The target is a CcdB family protein from Hyphomicrobiales.

Target sequence: MSPRTACLSTATGSFDGTVRRPSPENSSYLALELQSDLLDGFNTRVVAPLIPKETIGSHVSRLNPVFTINGIVFVLFTQHLAAVPVTELGDVICNLGRHQDDITAATDFLFQGF

Starting minibinder: DDDEAGKLSKEEKKEMQKENAKSSEKLIKMLKAAENDEAAKAMRRMIRYSLNFFLALAMAAGNEDLVEIYKALLEAAS

This is the structural model for those sequences.
Amino acid sequence: MSPRTACLSTATGSFDGTVRRPSPENSSYLALELQSDLLDGFNTRVVAPLIPKETIGSHVSRLNPVFTINGIVFVLFTQHLAAVPVTELGDVICNLGRHQDDITAATDFLFQGF
Amino acid sequence: DDDEAGKLSKEEKKEMQKENAKSSEKLIKMLKAAENDEAAKAMRRMIRYSLNFFLALAMAAGNEDLVEIYKALLEAAS
Repeated sequence: MSPRTACLSTATGSFDGTVRRPSPENSSYLALELQSDLLDGFNTRVVAPLIPKETIGSHVSRLNPVFTINGIVFVLFTQHLAAVPVTELGDVICNLGRHQDDITAATDFLFQGF
Repeated sequence: DDDEAGKLSKEEKKEMQKENAKSSEKLIKMLKAAENDEAAKAMRRMIRYSLNFFLALAMAAGNEDLVEIYKALLEAAS
């Protein structure tokens, strides 16, 4: 995060919910960034897969909240989060920050609920 | 001794781990079936990063059941 802006005083520590397409263009799979934007200088990003629900059927668990992105329902596979090189992440698709509570509940359950 | 509120019994944790492993295996099989899809290959690579991370955590914690689960998933994802 650049230290040059006054708005930084209120945004520190928040994950931003950025959804990116993995590096092959036209991927039907997406990746949700779980990393705080304070760490943007790193050469890796912590992400979790977003997989179209239609391709995997009904997989609903407390770890796997669902989101609609551009009319397609995606399942977040929180249990497969990983740090990946930024070179494997491409275009920004959208931001799921308004769903922060659902995403945080899934990550809490992953690390502290079982 | 599974009677504490909000705490899973040992058997419930094992069943949940089994369900998570089935879900992961299904996803891995779907991605492998798309052999000529570069996006599916990239996603499977990301899942392998994740499986290696959690395998290391399971080994550090001495959780033998989880170690075996993650080893099996890594083989499936290879």

Every structure described here, and every rise, fall or tie in rank, was computed rather than measured.

## Round 1

The binder swaps S24→L/L51→F ranked far lower than the starting design. Both positions had met target H80, the serine through a hydrogen bond and the leucine through packing. The variant could not be placed reliably on the target. Losing the hydroxyl or crowding the histidine may have been responsible.

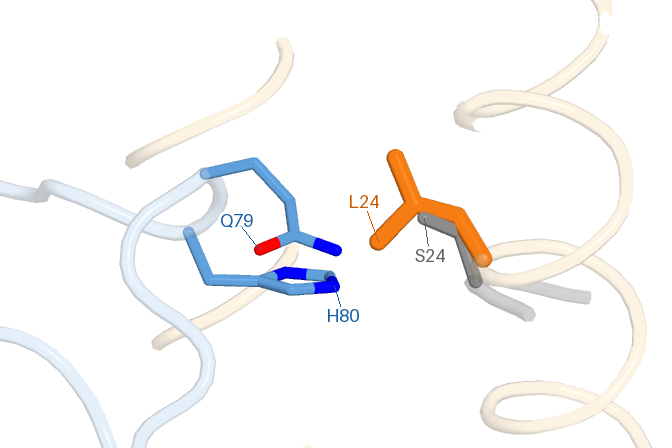
Binder S24→L near target Q79 and H80, with the old side chain gray, the new one orange and target residues blue. The close-ups each come from a single predicted structure, whose polar contacts are dashed; the text goes by what most predictions agree on, which may be fewer bonds.

## Round 2

With M16→L/S24→R/I47→T/F54→L, the binder fell far below the starting design and had no dependable docking position. Binder M16 had rested on target F109, S24 and I47 on H80, and F54 on L81, L110 and F111. Shrinking F54 and making position 47 polar could both have thinned the hydrophobic contact, but no swap was tested alone.

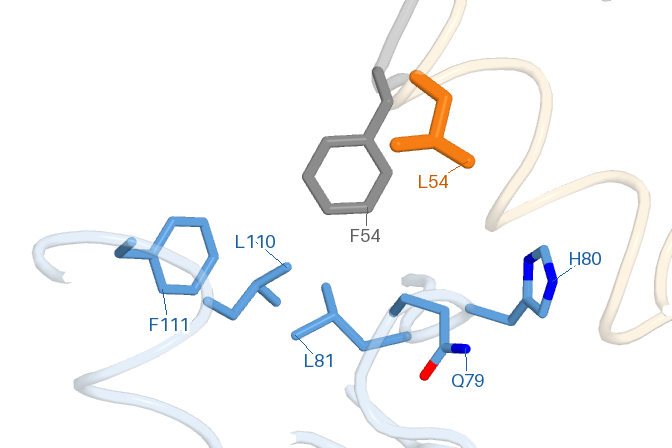
Binder F54→L, laid onto the earlier pose, with target Q79, H80, L81, L110 and F111.

## Round 3

S23→P/S24→T also ranked far lower. Binder T24 kept the hydrogen bond to target H80 and added packing against it, while position 23 only grazed the target before and after. Farther away, binder F54 lost target F111. Proline lacks the backbone NH that a helix needs, so strain in the binder's first helix is a plausible cause.

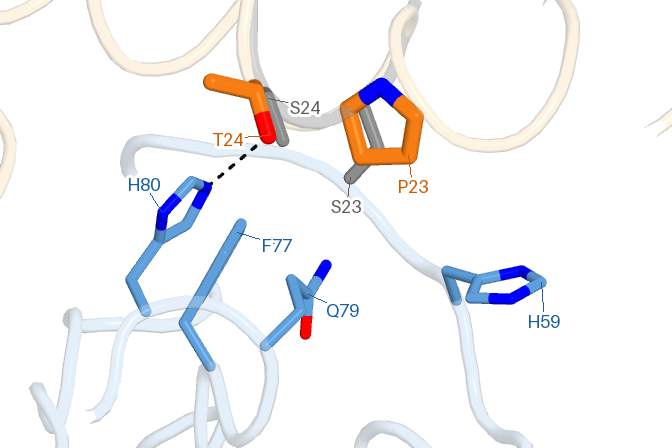
Binder S23→P/S24→T with target H59, F77, Q79 and H80.

## Round 4

Swapping M16→L/N20→R/L31→M/A39→L sent the rank far down and left the placement uncertain. The original binder residues had touched target F109 (from M16), L63 (from N20), Y29 (from L31), and P24, S27 and Y29 (from A39). Arginine and leucine may have been too bulky at positions 20 and 39, though so many changes at once hid the cause.

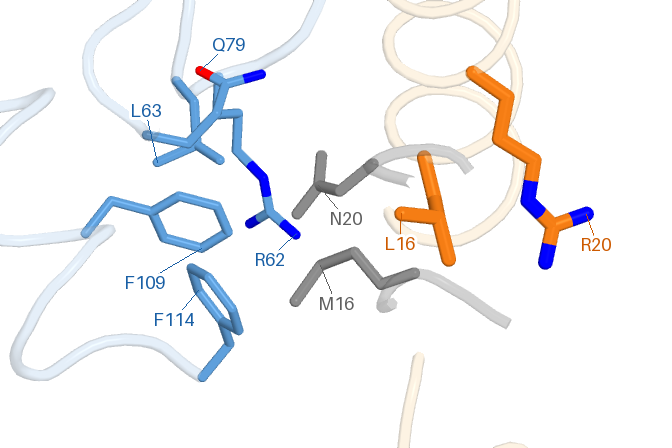
Binder N20→R/M16→L, laid onto the earlier pose, with target R62, L63, Q79, F109 and F114.

## Round 5

S23→N/M46→W ranked higher than the start and became the best design so far. Binder M46 had touched target V47 and V84. Tryptophan kept these, reached P22, A31 and L89, and hydrogen-bonded to E88. Its broad ring and NH seem well matched to a hydrophobic patch with an acidic edge. Binder N23 also formed a hydrogen bond to target S58, where serine had only brushed the surface, so either swap may have contributed.

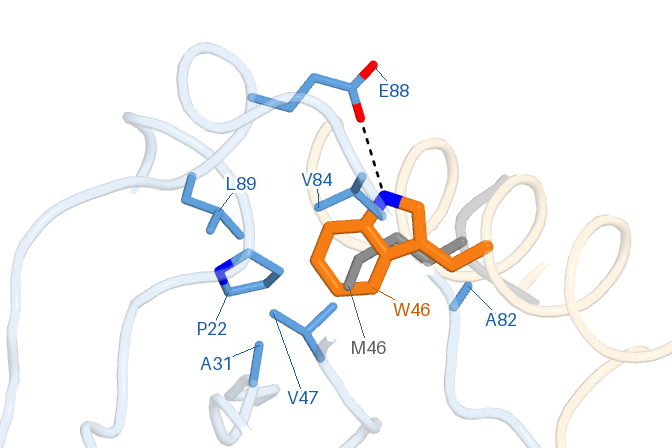
Binder M46→W with target P22, A31, V47, A82, V84, E88 and L89.

## Round 6

Against this new design, R45→A/W46→Y ranked far lower, with no trustworthy pose. Both binder residues had held target E88, R45 by a salt bridge and W46 by a hydrogen bond. Alanine removed the positive charge, and tyrosine offered a differently shaped ring with its donor in another place. Together they may have disrupted the grip on E88 and the neighbouring patch.

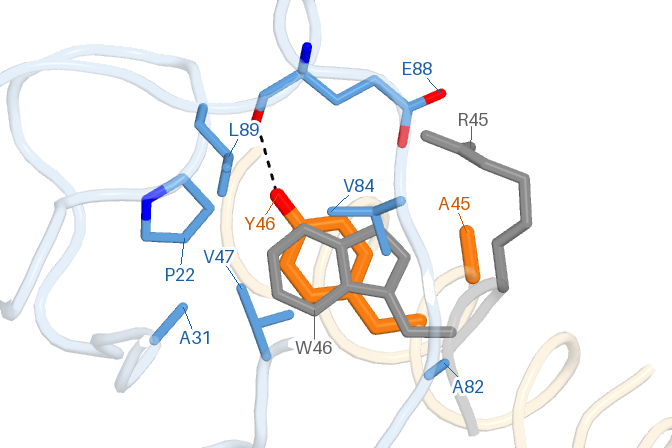
Binder W46→Y/R45→A with target P22, A31, V47, A82, V84, E88 and L89.

## Round 7

A steep drop in rank followed A40→V/S50→A, and the docking was again unresolved. Binder S50 had packed against target H80 and hydrogen-bonded to it, a bond that alanine's side chain cannot make. Binder A40 had only skimmed target Y29, but valine is bulkier and less suited to a helix, so it may have shared the cost.

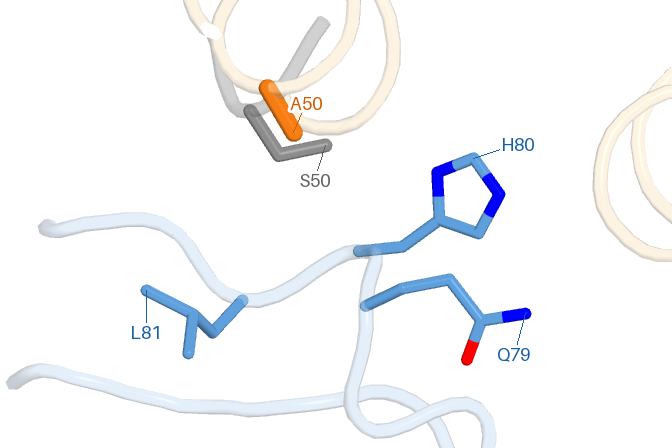
Binder S50→A with target Q79, H80 and L81.

## Round 8

N23→F/A40→W ranked far below the best design so far. Binder F23 traded the hydrogen bond to target S58 for packing on I56, H59, N64, V75 and F77, while W40 settled against target Y29 and I51. Meanwhile, binder N20 lost target Q79 and binder M30 lost Y29. The large rings may have made their contacts at their neighbours' expense.

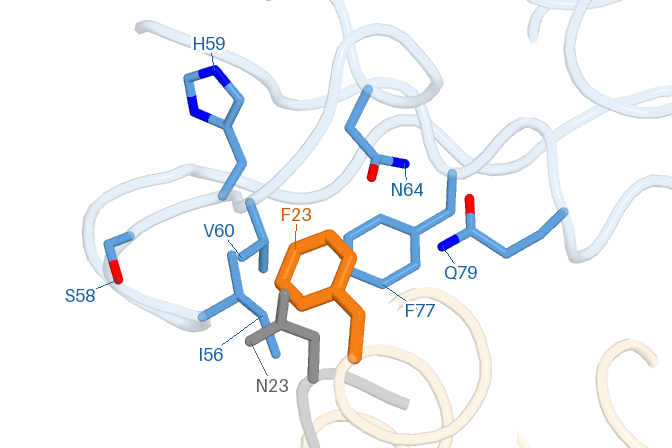
Binder N23→F with target I56, S58, H59, V60, N64, F77 and Q79.

## Round 9

The set E19→A/K26→S/M30→E/A40→F ranked far lower. The binder shifted on the target: A19 no longer reached V60, S26 lost the lysine's hydrogen bond to the I56 backbone, and F40 found no lasting partner. Binder M30 had packed on target Y29 and T55, whereas glutamate hydrogen-bonded to Y29 and leaned on I56. Shorter side chains and a charge beside a hydrophobic surface probably seated the first helix less well.

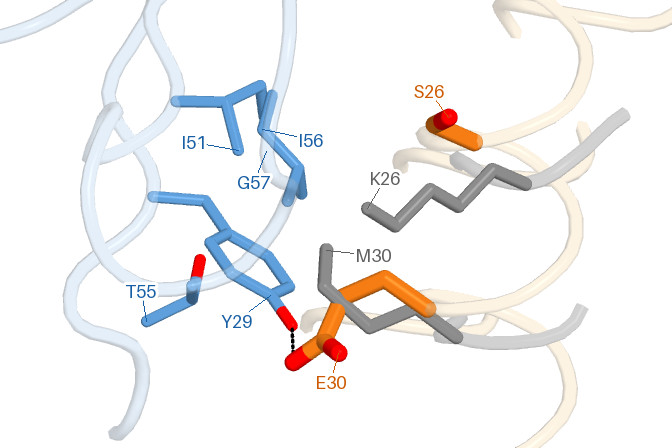
Binder M30→E/K26→S with target Y29, I51, T55, I56 and G57.

## Round 10

After E19→G/A39→F/Y49→H/L51→M, the design ranked far lower. Binder G19 lost target V60 and H49 lost A82, while M51 stayed on H80. Binder F39 added target Y29 to the alanine's contact with P22, but the pose moved and binder N20 left target Q79. A ring in place of a small residue, or a helix loosened by glycine, could have caused the shift.

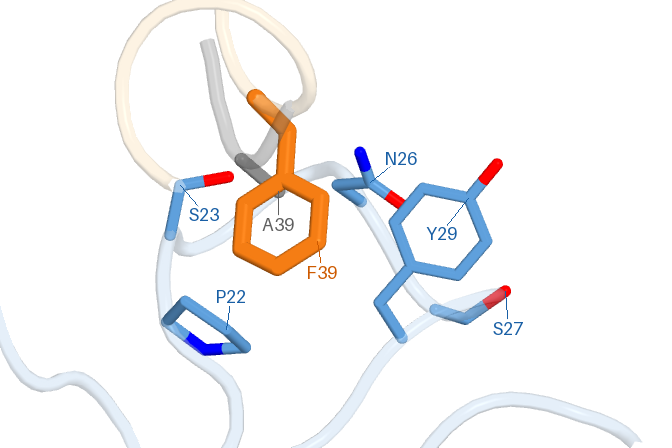
Binder A39→F with target P22, S23, N26, S27 and Y29.

## Round 11

E19→Q/M30→F/E38→P/I47→L landed far below the best design so far. Binder position 19 moved from target V60 to H59, and F30 added I56 to its packing on Y29 and T55. Binder P38 and L47 kept target E25 and H80, respectively, while the hydrogen bonding of binder S50 moved from H80 to the adjacent target backbone. These modest changes did not explain so large a fall.

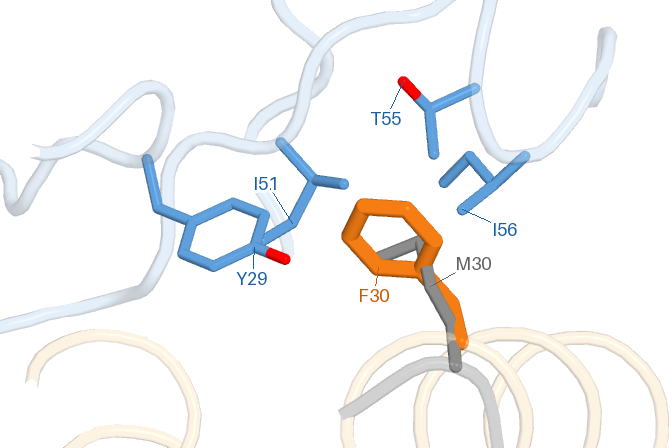
Binder M30→F with target Y29, I51, T55 and I56.

## Round 12

The pair A40→G/I47→L ranked lower. Neither binder position changed partners: 40 still grazed target Y29, and 47 still lay against H80. Nearby, binder W46 lost target A31, Y49 lost A82, and S50 turned its hydrogen bonding to the target backbone. Glycine's flexibility or leucine's different branching may have unsettled the second helix.

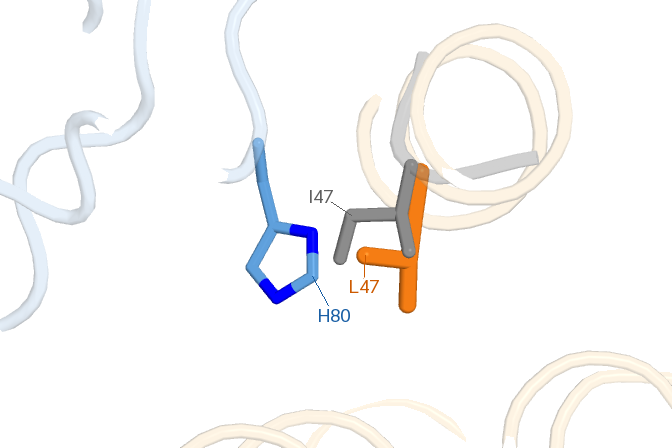
Binder I47→L with target H80.

## Round 13

D3→K/A42→L ranked higher, and both swaps were carried forward. Binder A42 had scarcely reached target P22, whereas leucine packed against E88, as W46 now did too. The longer side chain probably filled space along the glutamate's nonpolar stem. Position 3 made no lasting target contact before or after, making L42 the likelier contributor, although the charge reversal was not tested separately.

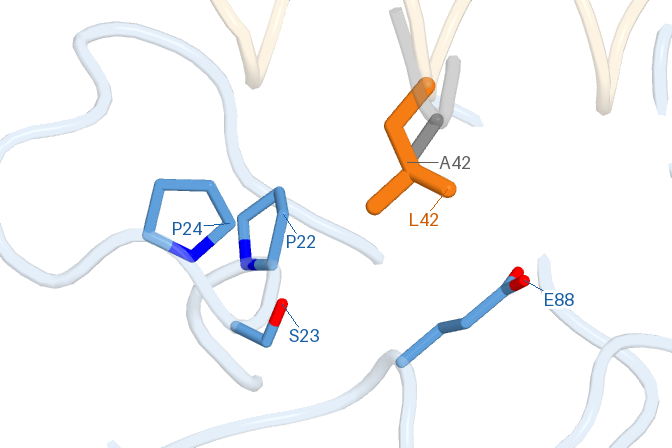
Binder A42→L with target P22, S23, P24 and E88.

## Round 14

With Q17→W/A39→Q/A40→V/W46→F, the rank fell far and no reliable pose remained. Binder Q17 had been clear of the target, while A39 had fitted against target P24 and S27, and A40 against Y29. Phenylalanine at binder position 46 could not supply tryptophan's hydrogen bond to target E88. Yet the starting methionine had docked without that bond, so ring shape or crowding at 39 and 40 may also have mattered.

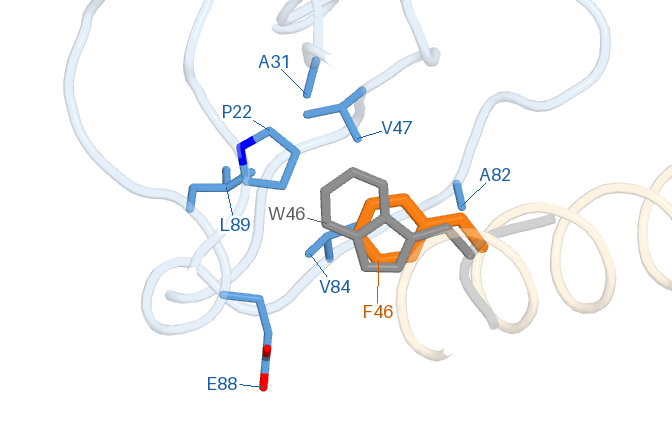
Binder W46→F with target P22, A31, V47, A82, V84, E88 and L89.

## Round 15

A5→Y/A72→K ranked about level with the best design so far and was not kept. In the binder's N-terminal loop, tyrosine reached target F109, Q112 and G113, where alanine had made no lasting contact. Binder position 72 stayed off the target. The added packing brought no net gain, perhaps because holding a flexible loop in place has a cost.

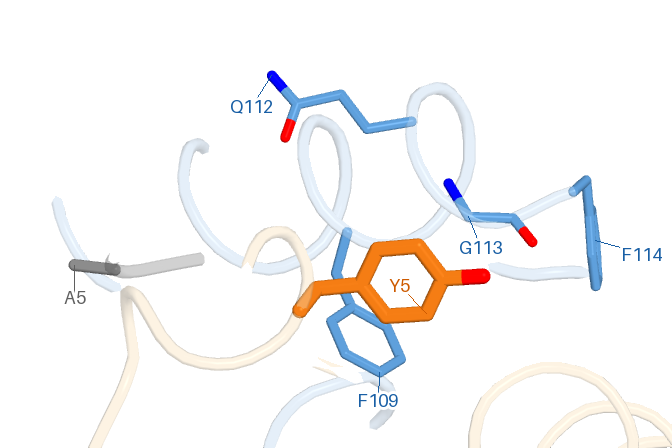
Binder A5→Y with target F109, Q112, G113 and F114, the old binder laid onto the new pose.

## Round 16

D1→S/A5→Y/L8→M/N20→T ranked higher, and all four swaps were kept. Binder Y5 again lay against target F109, Q112 and G113, M8 retained the leucine's contact with F109, and position 1 remained free. Binder T20 gave up the hydrogen bond to target Q79 but still packed there, while binder M16 gained target V60 and S24 packed on H80. Since Y5 had brought no gain in round 15, its new companions probably mattered, possibly by seating the first helix more closely.

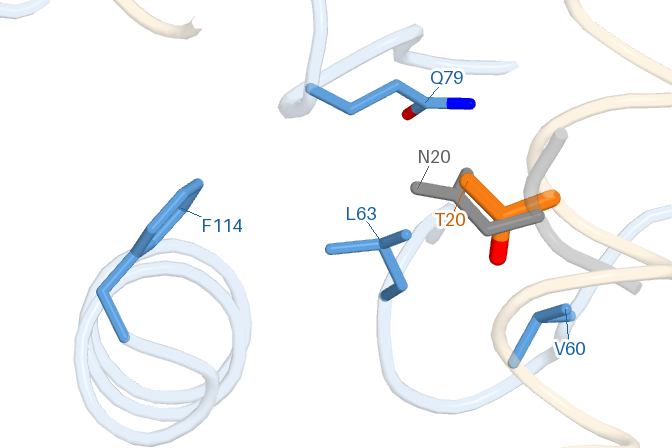
Binder N20→T with target V60, L63, Q79 and F114.

## The final design

The round 16 design was the best overall, ranking far higher than the start with a confidently predicted interface. It carried D1→S/D3→K/A5→Y/L8→M/N20→T/S23→N/A42→L/M46→W.

Final sequence: SDKEYGKMSKEEKKEMQKETAKNSEKLIKMLKAAENDEAAKLMRRWIRYSLNFFLALAMAAGNEDLVEIYKALLEAAS

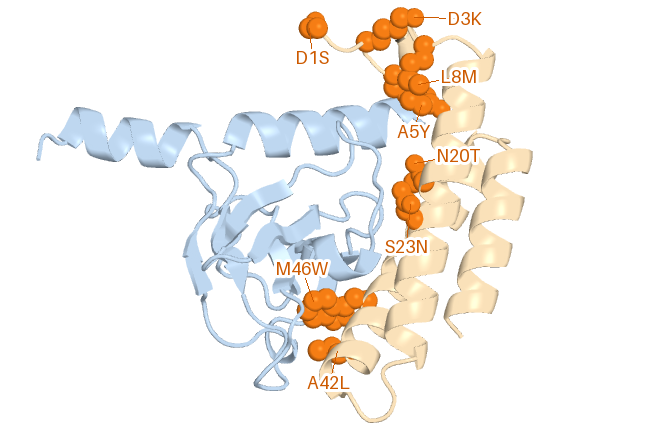
The final complex, with the target pale blue, the binder pale orange and side chains that differ from the start as orange spheres.

## What the predictions favor

The predictions favor tryptophan at binder position 46, covering target P22, A31, V47, V84 and L89 and hydrogen-bonding to E88. Beside it, leucine at 42 and arginine at 45 gave E88 a nonpolar neighbour and a counter-charge. Around target H80, the preferred binder residues were serines at 24 and 50 for hydrogen bonding, with I47 and L51 for packing. Asparagine at 23 suited target S58, threonine at 20 fitted against Q79, and E19 rested on V60.

Elsewhere, hydrophobic side chains carried the modelled interface. Binder L27, M30, L31 and M43 covered the surface around target Y29, P49, I51 and F77. Binder Y5, M8 and M16 gathered on target F109, F54 lay against L81, L110, F111 and F114, and L57, L66 and Y70 also met F114.

The predictions argue for keeping alanine at binder positions 39 and 40, and for avoiding proline or glycine in the contacting helices, other aromatics at 46, and loss of the hydroxyls near target H80. Extra contacts from large rings did not reliably raise the rank. Every swap was tested alongside others, so these preferences remain inferences from combinations.